The target is a BrnT family toxin.

Target sequence: MFEWDEEKNRSNIRKHGVGFQTAIRIFEGAVLSWVDERAAYGETRYHSIGQIEGIVFLAVIHTDRAGRTRIISARPANRRERKRYDEEIRKRTEP

Starting nanobody, numbered sequentially like the target: QVQLVESGGGLVQSGDSLRLSCTASGRAIIDLGMGWYRQAPGKRRELVADIMGSSVTLYADSVKGRFTISRDNTKDTVYLQMNSLKPEDTAVYYCNADEEETDDEYWGKGTQVTVSS

Backbone model:
């Protein structure tokens, strides 16, 4: 189940053009995830790359809070992220 | 604004090891995706190894099991440990980085690795 700070969602829309309600749709399909090690946050944060309807690739930062997935930020995936997703996930899900 | 400087290349014999380094200036590498490419004479530049974060790595099939990419964010440096080198690994090796939030991409000038039989 997903949660977020609504003020953070509004800021994310202005900055990146992506709302969190849209961003969580990447979890309906295959995602490529790893731990965000950029700083000690007092909690573990994750990067996840996924796509929506095979067209839009998003990069989502999130954490686990009491069994819920808290969305921290979301943006369009860059070229490196899309390439990595294609090479890792499509090989896993299609012959 | 971001400059990448490779080092550690050279002439070695088949079976030897080398470690390449790529040091970034102008930006902390913690905010960058980093990777190594190579280009042999007359061939297209190809991905060798790529790293996002400290643990999401990707290797070309031809180097898997022999090469290891890693990063040290405190030194703004990414490494490529190359073991069991073969003549086929002879190429100019390029460091590559990109911004997470844009498509801005940076390349080093390359370092030559030559593996003789």
């Amino acid at each position: 189940m997903f949660e977020w700070d609504e003020e953070k969602n509004r800021s994310n829309i202005r900055k990146h053009g992506v709302g969190f309600q849209t961003a969580i749709r990447i979890f309906e399909g295959a995602v490529l995830s790893w731990v965000d090690e950029r700083a000690a946050y007092g909690e573990t944060r994750y990067h996840s790359i996924g796509q929506i309807e095979g067209i839009v690739f998003l990069a989502v930062i999130h954490t686990d809070r009491a069994g819920r997935t808290r969305i921290i930020s979301a943006r369009p995936a860059n070229r490196r992220e899309r390439k990595r997703y294609d090479e890792e996930i499509r090989k896993r899900t299609e012959p | 604004q971001v400059q990448l400087v490779e080092s550690g290349g050279g002439l070695v014999q088949s079976g030897d090891s080398l470690r390449l380094s790529c040091t970034a200036s102008g930006r902390a590498i913690i905010d960058l995706g980093m990777g190594w490419y190579r280009q042999a004479p007359g061939k297209r530049r190809e991905l060798v190894a790529d790293i996002m974060g400290s643990s999401v790595t990707l290797y070309a099939d031809s180097v898997k099991g022999r090469f290891t990419i890693s990063r040290d964010n405190t030194k703004d440096t990414v490494y490529l440990q190359m073991n069991s080198l073969k003549p086929e690994d002879t190429a100019v090796y390029y460091c590559n980085a990109d911004e997470e939030e844009t498509d801005d991409e940076y390349w080093g000038k390359g370092t030559q690795v030559t593996v003789s039989s």

All structures and changes in binding described here are computed, not measured.

## Design 1

What follows from changing the nanobody's I to V at position 30, D to E at 98 and T to S at 102?

Prediction: The design underperforms the starting baseline in silico. I30 in CDR1 rests against target R38, while in CDR3, D98 forms a salt bridge with target R80 and T102 grazes target N78. These conservative substitutions leave no reliable pose, and none can be singled out.

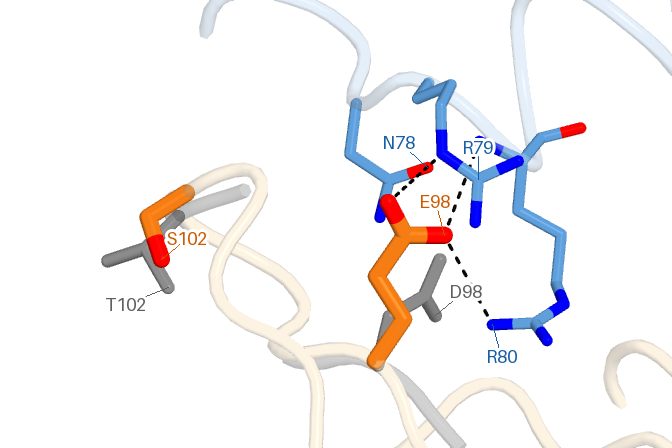
D to E at 98 and T to S at 102 with target N78, R79 and R80, showing old side chains in gray, new in orange and the target in blue. Here and below, any dashes link polar atoms that lie close in one sampled model; the discussion ignores those that don't recur across predictions.

## Design 2

How does G to Y at position 35 in CDR1 fare?

Prediction: The calculation disfavors it. G35 only brushes the target's helical R80, and the variant cannot be placed confidently. There may be no room for a ring.

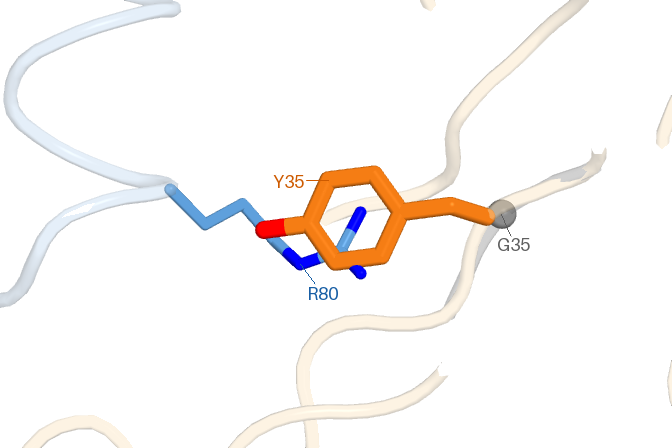
G to Y at 35, overlaid on the earlier pose, with target R80.

## Design 3

What about I to L at position 30, L to G at 58 and D to N at 98?

Prediction: This design outperforms the baseline in silico and replaces it. L30 keeps the contact with target R38, which binder D31 now joins. N98 trades the salt bridge to target R80 for a hydrogen bond. In CDR2, G58 gives up leucine's packing on target R84 and E87, and binder M34 and E99 lose backbone hydrogen bonds. The contacts do not readily explain the gain.

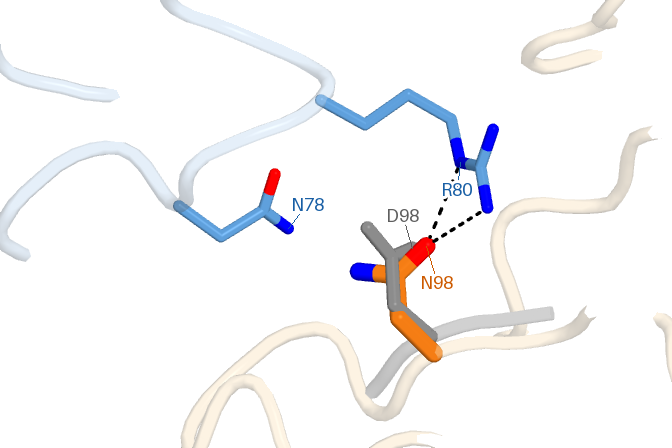
D to N at 98 with target N78 and R80.

## Design 4

What does D to A at position 103 in CDR3 do?

Prediction: It is expected to be severely damaging. D103 lies against target N78 and R79, holding R79 through a salt bridge and hydrogen bonds involving the backbone. Alanine has no polar side chain, and the loss of a credible pose suggests that aspartate anchors the loop.

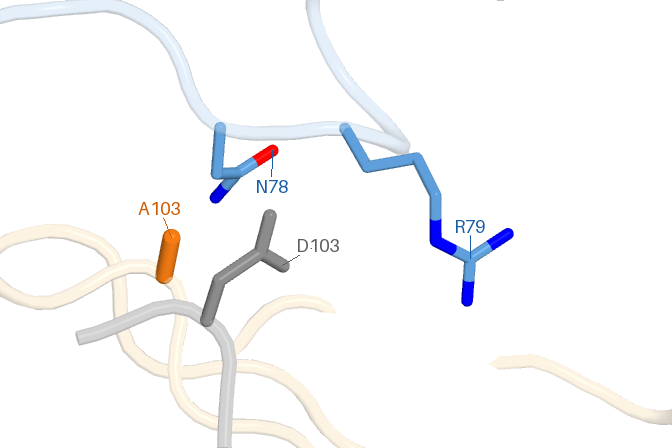
D to A at 103 with target N78 and R79.

## Design 5

How does E to L at position 100 in CDR3 compare?

Prediction: The substitution is favored by the calculation and enters the baseline. E100 forms salt bridges with target R38 and R75. Leucine instead packs against R38, keeps the backbone hydrogen bond to target N78 and adds one to R75. Binder L30 and N73 also reach target E37. Nonpolar packing along the arginine may repay the lost charge pairs.

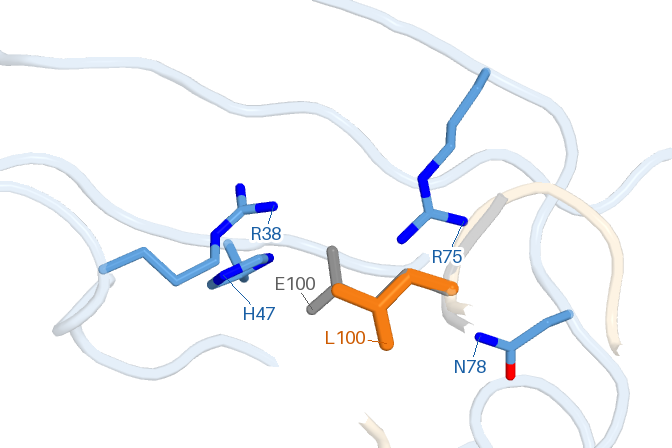
E to L at 100 with target R38, H47, R75 and N78.

## Design 6

What happens with D to W at position 50, M to K at 52 and L to Y at 100?

Prediction: The design underperforms badly in silico. In CDR2, D50 pairs with target R80 and R84, and M52 nestles among target W34, R80, E81 and R84. No dependable pose remains. Removing an acid and adding a lysine beside these arginines could be costly, as could the bulkier rings.

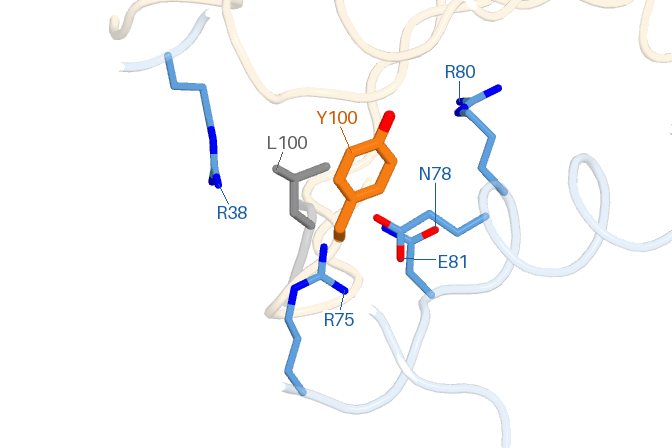
L to Y at 100, overlaid on the earlier pose, with target R38, R75, N78, R80 and E81.

## Design 7

What is the effect of N to R at position 98?

Prediction: The calculation strongly disfavors it. A hydrogen bond to target R80 gives way to a positive charge close to that same arginine, so repulsion is a likely cause. Despite new packing elsewhere, binder L100 loses its backbone bond to target N78, and binder E101 its salt bridge to target K15.

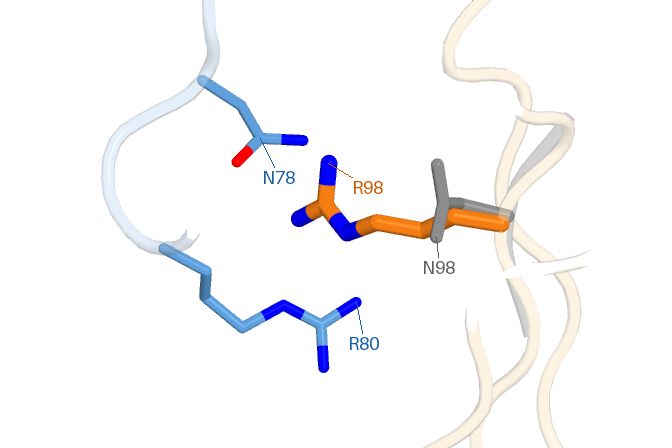
N to R at 98 with target N78 and R80, the old binder overlaid on the new pose.

## Design 8

How do G to D at position 33, M to Y at 34 and E to H at 101 fare?

Prediction: Together they are expected to be highly damaging. G33 and M34 in CDR1 skim target R80, while E101 pairs with target K15 and lies against H16 and R75. The variant has no trustworthy pose, perhaps through crowding near R80, loss of the acid, or both.

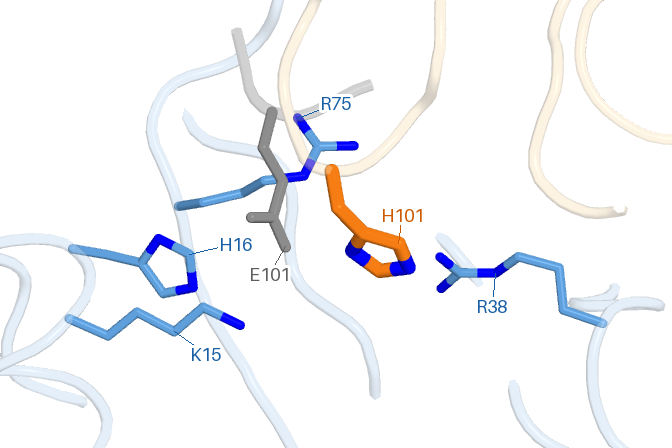
E to H at 101, overlaid on the earlier pose, with target K15, H16, R38 and R75.

## Design 9

What comes of L to Q at position 30?

Prediction: It is tolerated in silico, with little change, and the baseline keeps leucine. Glutamine loses contact with target E37 but still leans on R38, suggesting that this loop contact does not require a purely nonpolar side chain.

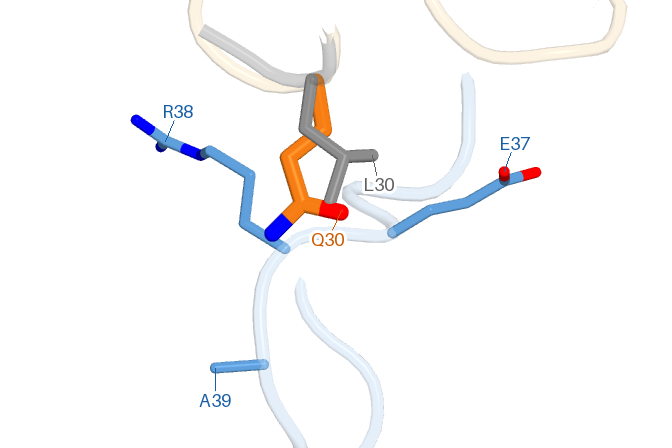
L to Q at 30 with target E37, R38 and A39.

## Design 10

What about S to G at position 55, N to M at 96 and L to F at 100?

Prediction: The design falls far below the baseline in silico, with no convincing pose. S55 in CDR2 scarcely meets target W34, but N96 in CDR3 hydrogen-bonds to target R80, a role methionine is poorly suited to. That loss cannot be separated from the other substitutions, including the ring at 100.

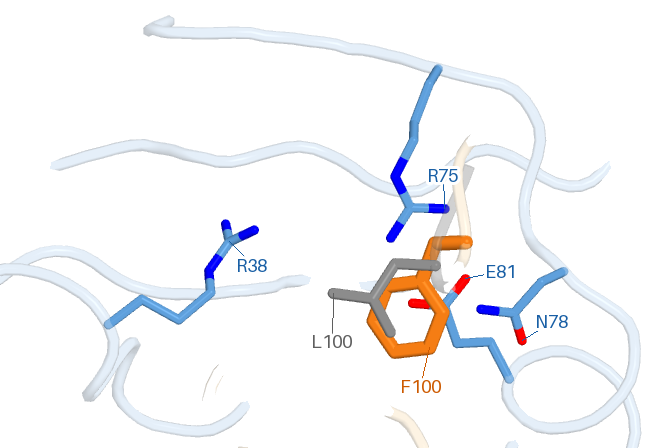
L to F at 100, overlaid on the earlier pose, with target R38, R75, N78 and E81.

## Design 11

What follows from D to L at position 31, N to W at 96 and L to W at 100?

Prediction: The combination is heavily disfavored by the calculation. L31 loses aspartate's faint contact with target R38, and W96 packs on target R80 in place of a hydrogen bond. W100 leaves R38 for target H47, A59, I61, S73, A74 and R75. The binder shifts, and its D50 no longer packs against R80. The broad new patch may come at the expense of the original fit.

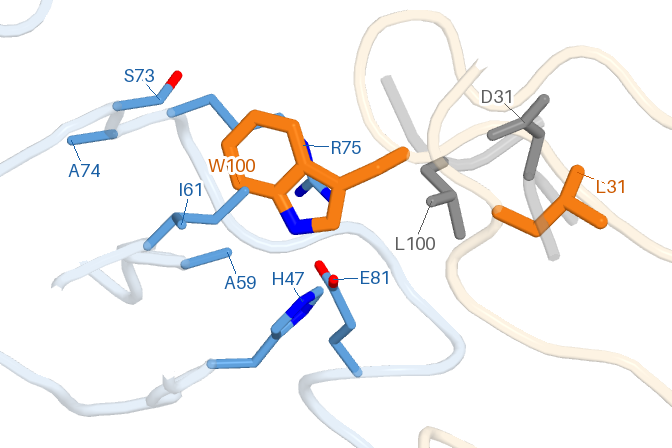
L to W at 100 and D to L at 31 with target H47, A59, I61, S73, A74, R75 and E81.

## Design 12

What does D to Q at position 50 do?

Prediction: It is expected to be very damaging. Glutamine is polar, but longer and uncharged, so it cannot reproduce the salt bridges to target R80 and R84. No reliable pose emerges, suggesting that this helix needs a compact acid opposite it.

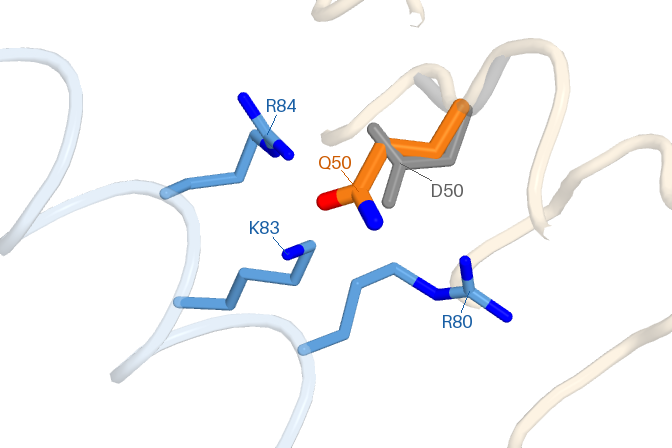
D to Q at 50, overlaid on the earlier pose, with target R80, K83 and R84.

## Design 13

How does V to D at position 56 in CDR2 compare?

Prediction: It underperforms by a wide margin in silico. V56 sits against target L32 and W34, both on a strand, and against R84. Aspartate leaves the pose unresolved. Burying a charge on this largely nonpolar patch probably costs more than the nearby arginine can return.

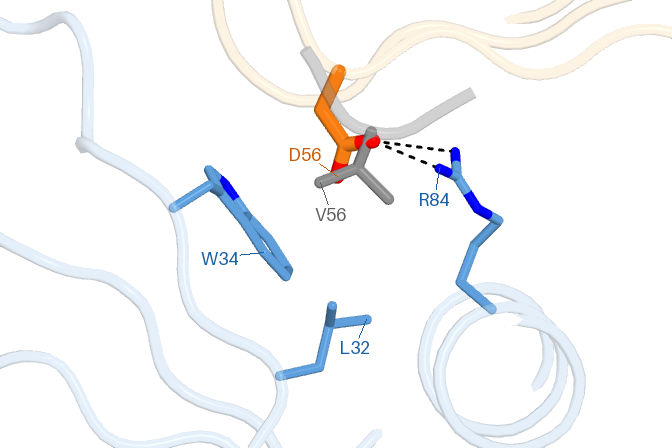
V to D at 56 with target L32, W34 and R84.

## Design 14

What happens with D to E at position 31, E to Q at 101 and D to Q at 103?

Prediction: The calculation strongly disfavors the set and finds no firm pose. D31 is marginal to the interface, whereas E101 pairs with target K15 and D103 hydrogen-bonds to target R79. Neutralizing both CDR3 acids beside basic residues is a plausible cause, though neither is isolated here.

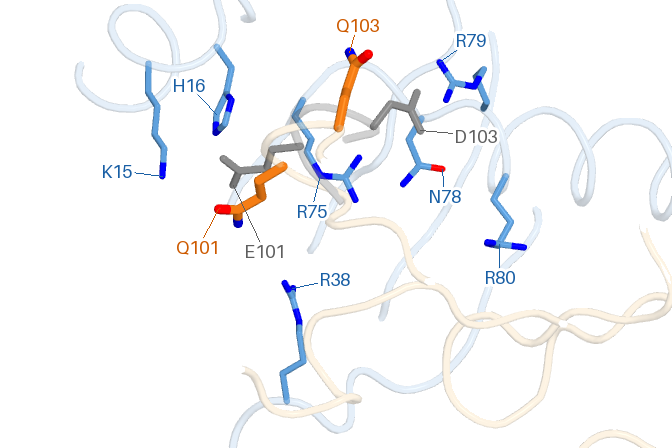
D to Q at 103 and E to Q at 101, overlaid on the earlier pose, with target K15, H16, R38, R75, N78, R79 and R80.

## Design 15

How do L to W at position 30, D to L at 31 and S to V at 55 fare?

Prediction: They prove severely damaging in silico. L30 lies along target E37 and R38, while D31 and S55 only graze target R38 and W34, respectively. These modest contacts do not explain why the more hydrophobic variant lacks a dependable pose.

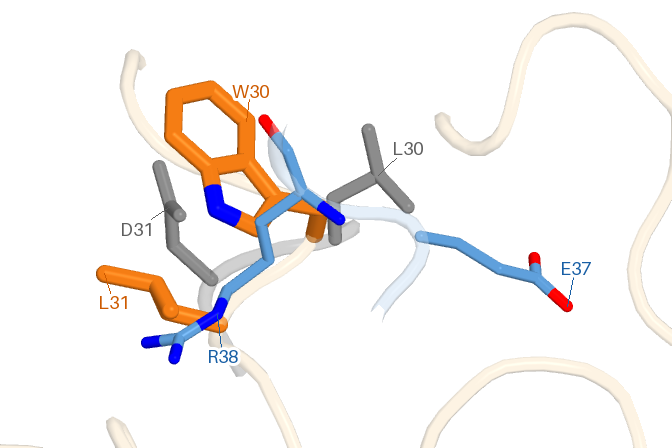
L to W at 30 and D to L at 31, overlaid on the earlier pose, with target E37 and R38.

## Design 16

What about I to F at position 51, L to R at 100 and E to D at 105?

Prediction: The design greatly underperforms in silico and cannot be placed with confidence. I51 in CDR2 brushes target R80, and E105 in CDR3 forms a salt bridge with target R79. An arginine at 100 could be repelled by target R38 and R75, but the other substitutions may contribute.

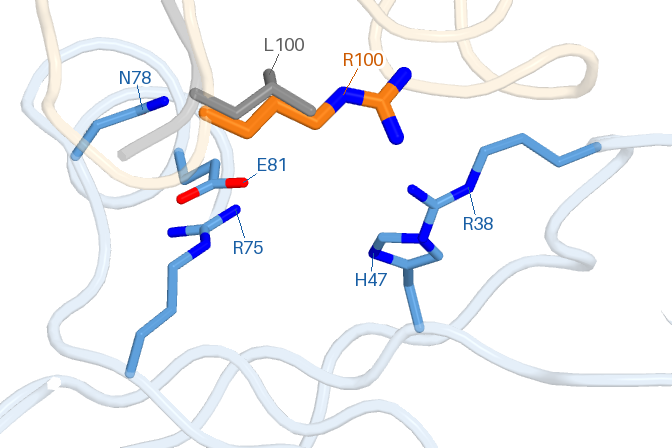
L to R at 100 with target R38, H47, R75, N78 and E81.

## Design 17

What follows from L to Y at position 30, M to L at 52 and E to S at 105?

Prediction: The combination is expected to be advantageous and becomes the baseline. Y30 adds a hydrogen bond to its packing on target R38, and L52 keeps methionine's neighbors. S105 gives up the salt bridge to target R79. Binder N98 and D103 gain hydrogen bonds to target N78, while binder L100 meets target E81 and loses its backbone bond to R75. The new bonds may help, but no single substitution can take the credit.

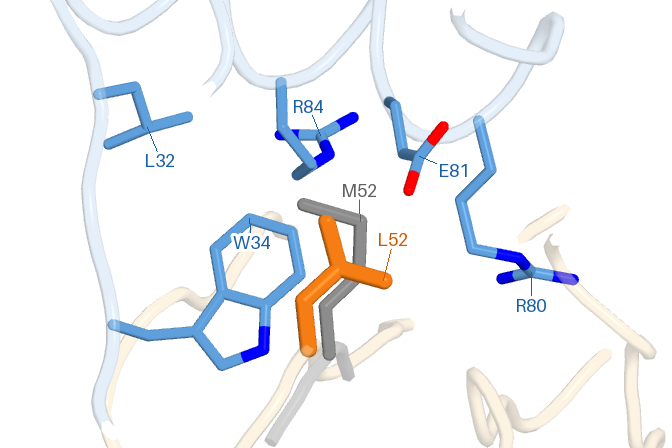
M to L at 52 with target L32, W34, R80, E81 and R84.

## What the predictions favor

Design 17 is the best overall, carrying Y30, L52, G58, N98, L100 and S105. It far outperforms the starting nanobody in silico, with a moderately confident interface.

Final sequence: QVQLVESGGGLVQSGDSLRLSCTASGRAIYDLGMGWYRQAPGKRRELVADILGSSVTGYADSVKGRFTISRDNTKDTVYLQMNSLKPEDTAVYYCNANELETDDSYWGKGTQVTVSS

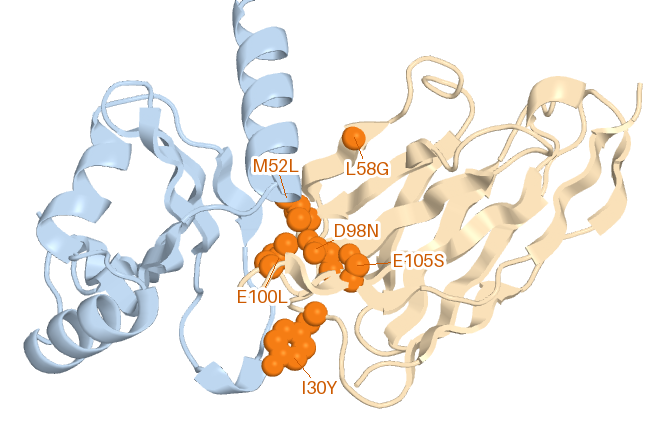
The final complex, with the target pale blue, the binder pale orange and side chains that differ from the start as orange spheres.

Against this arginine-rich surface, the predictions favor well-placed acids: binder D50 facing target R80 and R84, and D103 facing R79. E101 opposite target K15 also looks worth keeping, although it was only changed in combination. Not every salt bridge is needed, since those from binder positions 98, 100 and 105 disappear in improved designs.

The favored binder has neutral amides at 96 and 98 to hydrogen-bond with target R80, and medium-sized nonpolar side chains at 52 and 56 to cover target W34. Leucine is preferred to glutamate at 100, where the backbone bonds to target N78. Position 30 accepts leucine, glutamine or tyrosine against target R38.

The calculations argue against removing the acids at 50 or 103, or introducing arginine at 98, aspartate at 56 or tyrosine at 35. Aromatic residues and arginine at 100 also warrant caution, though they appear only alongside other substitutions.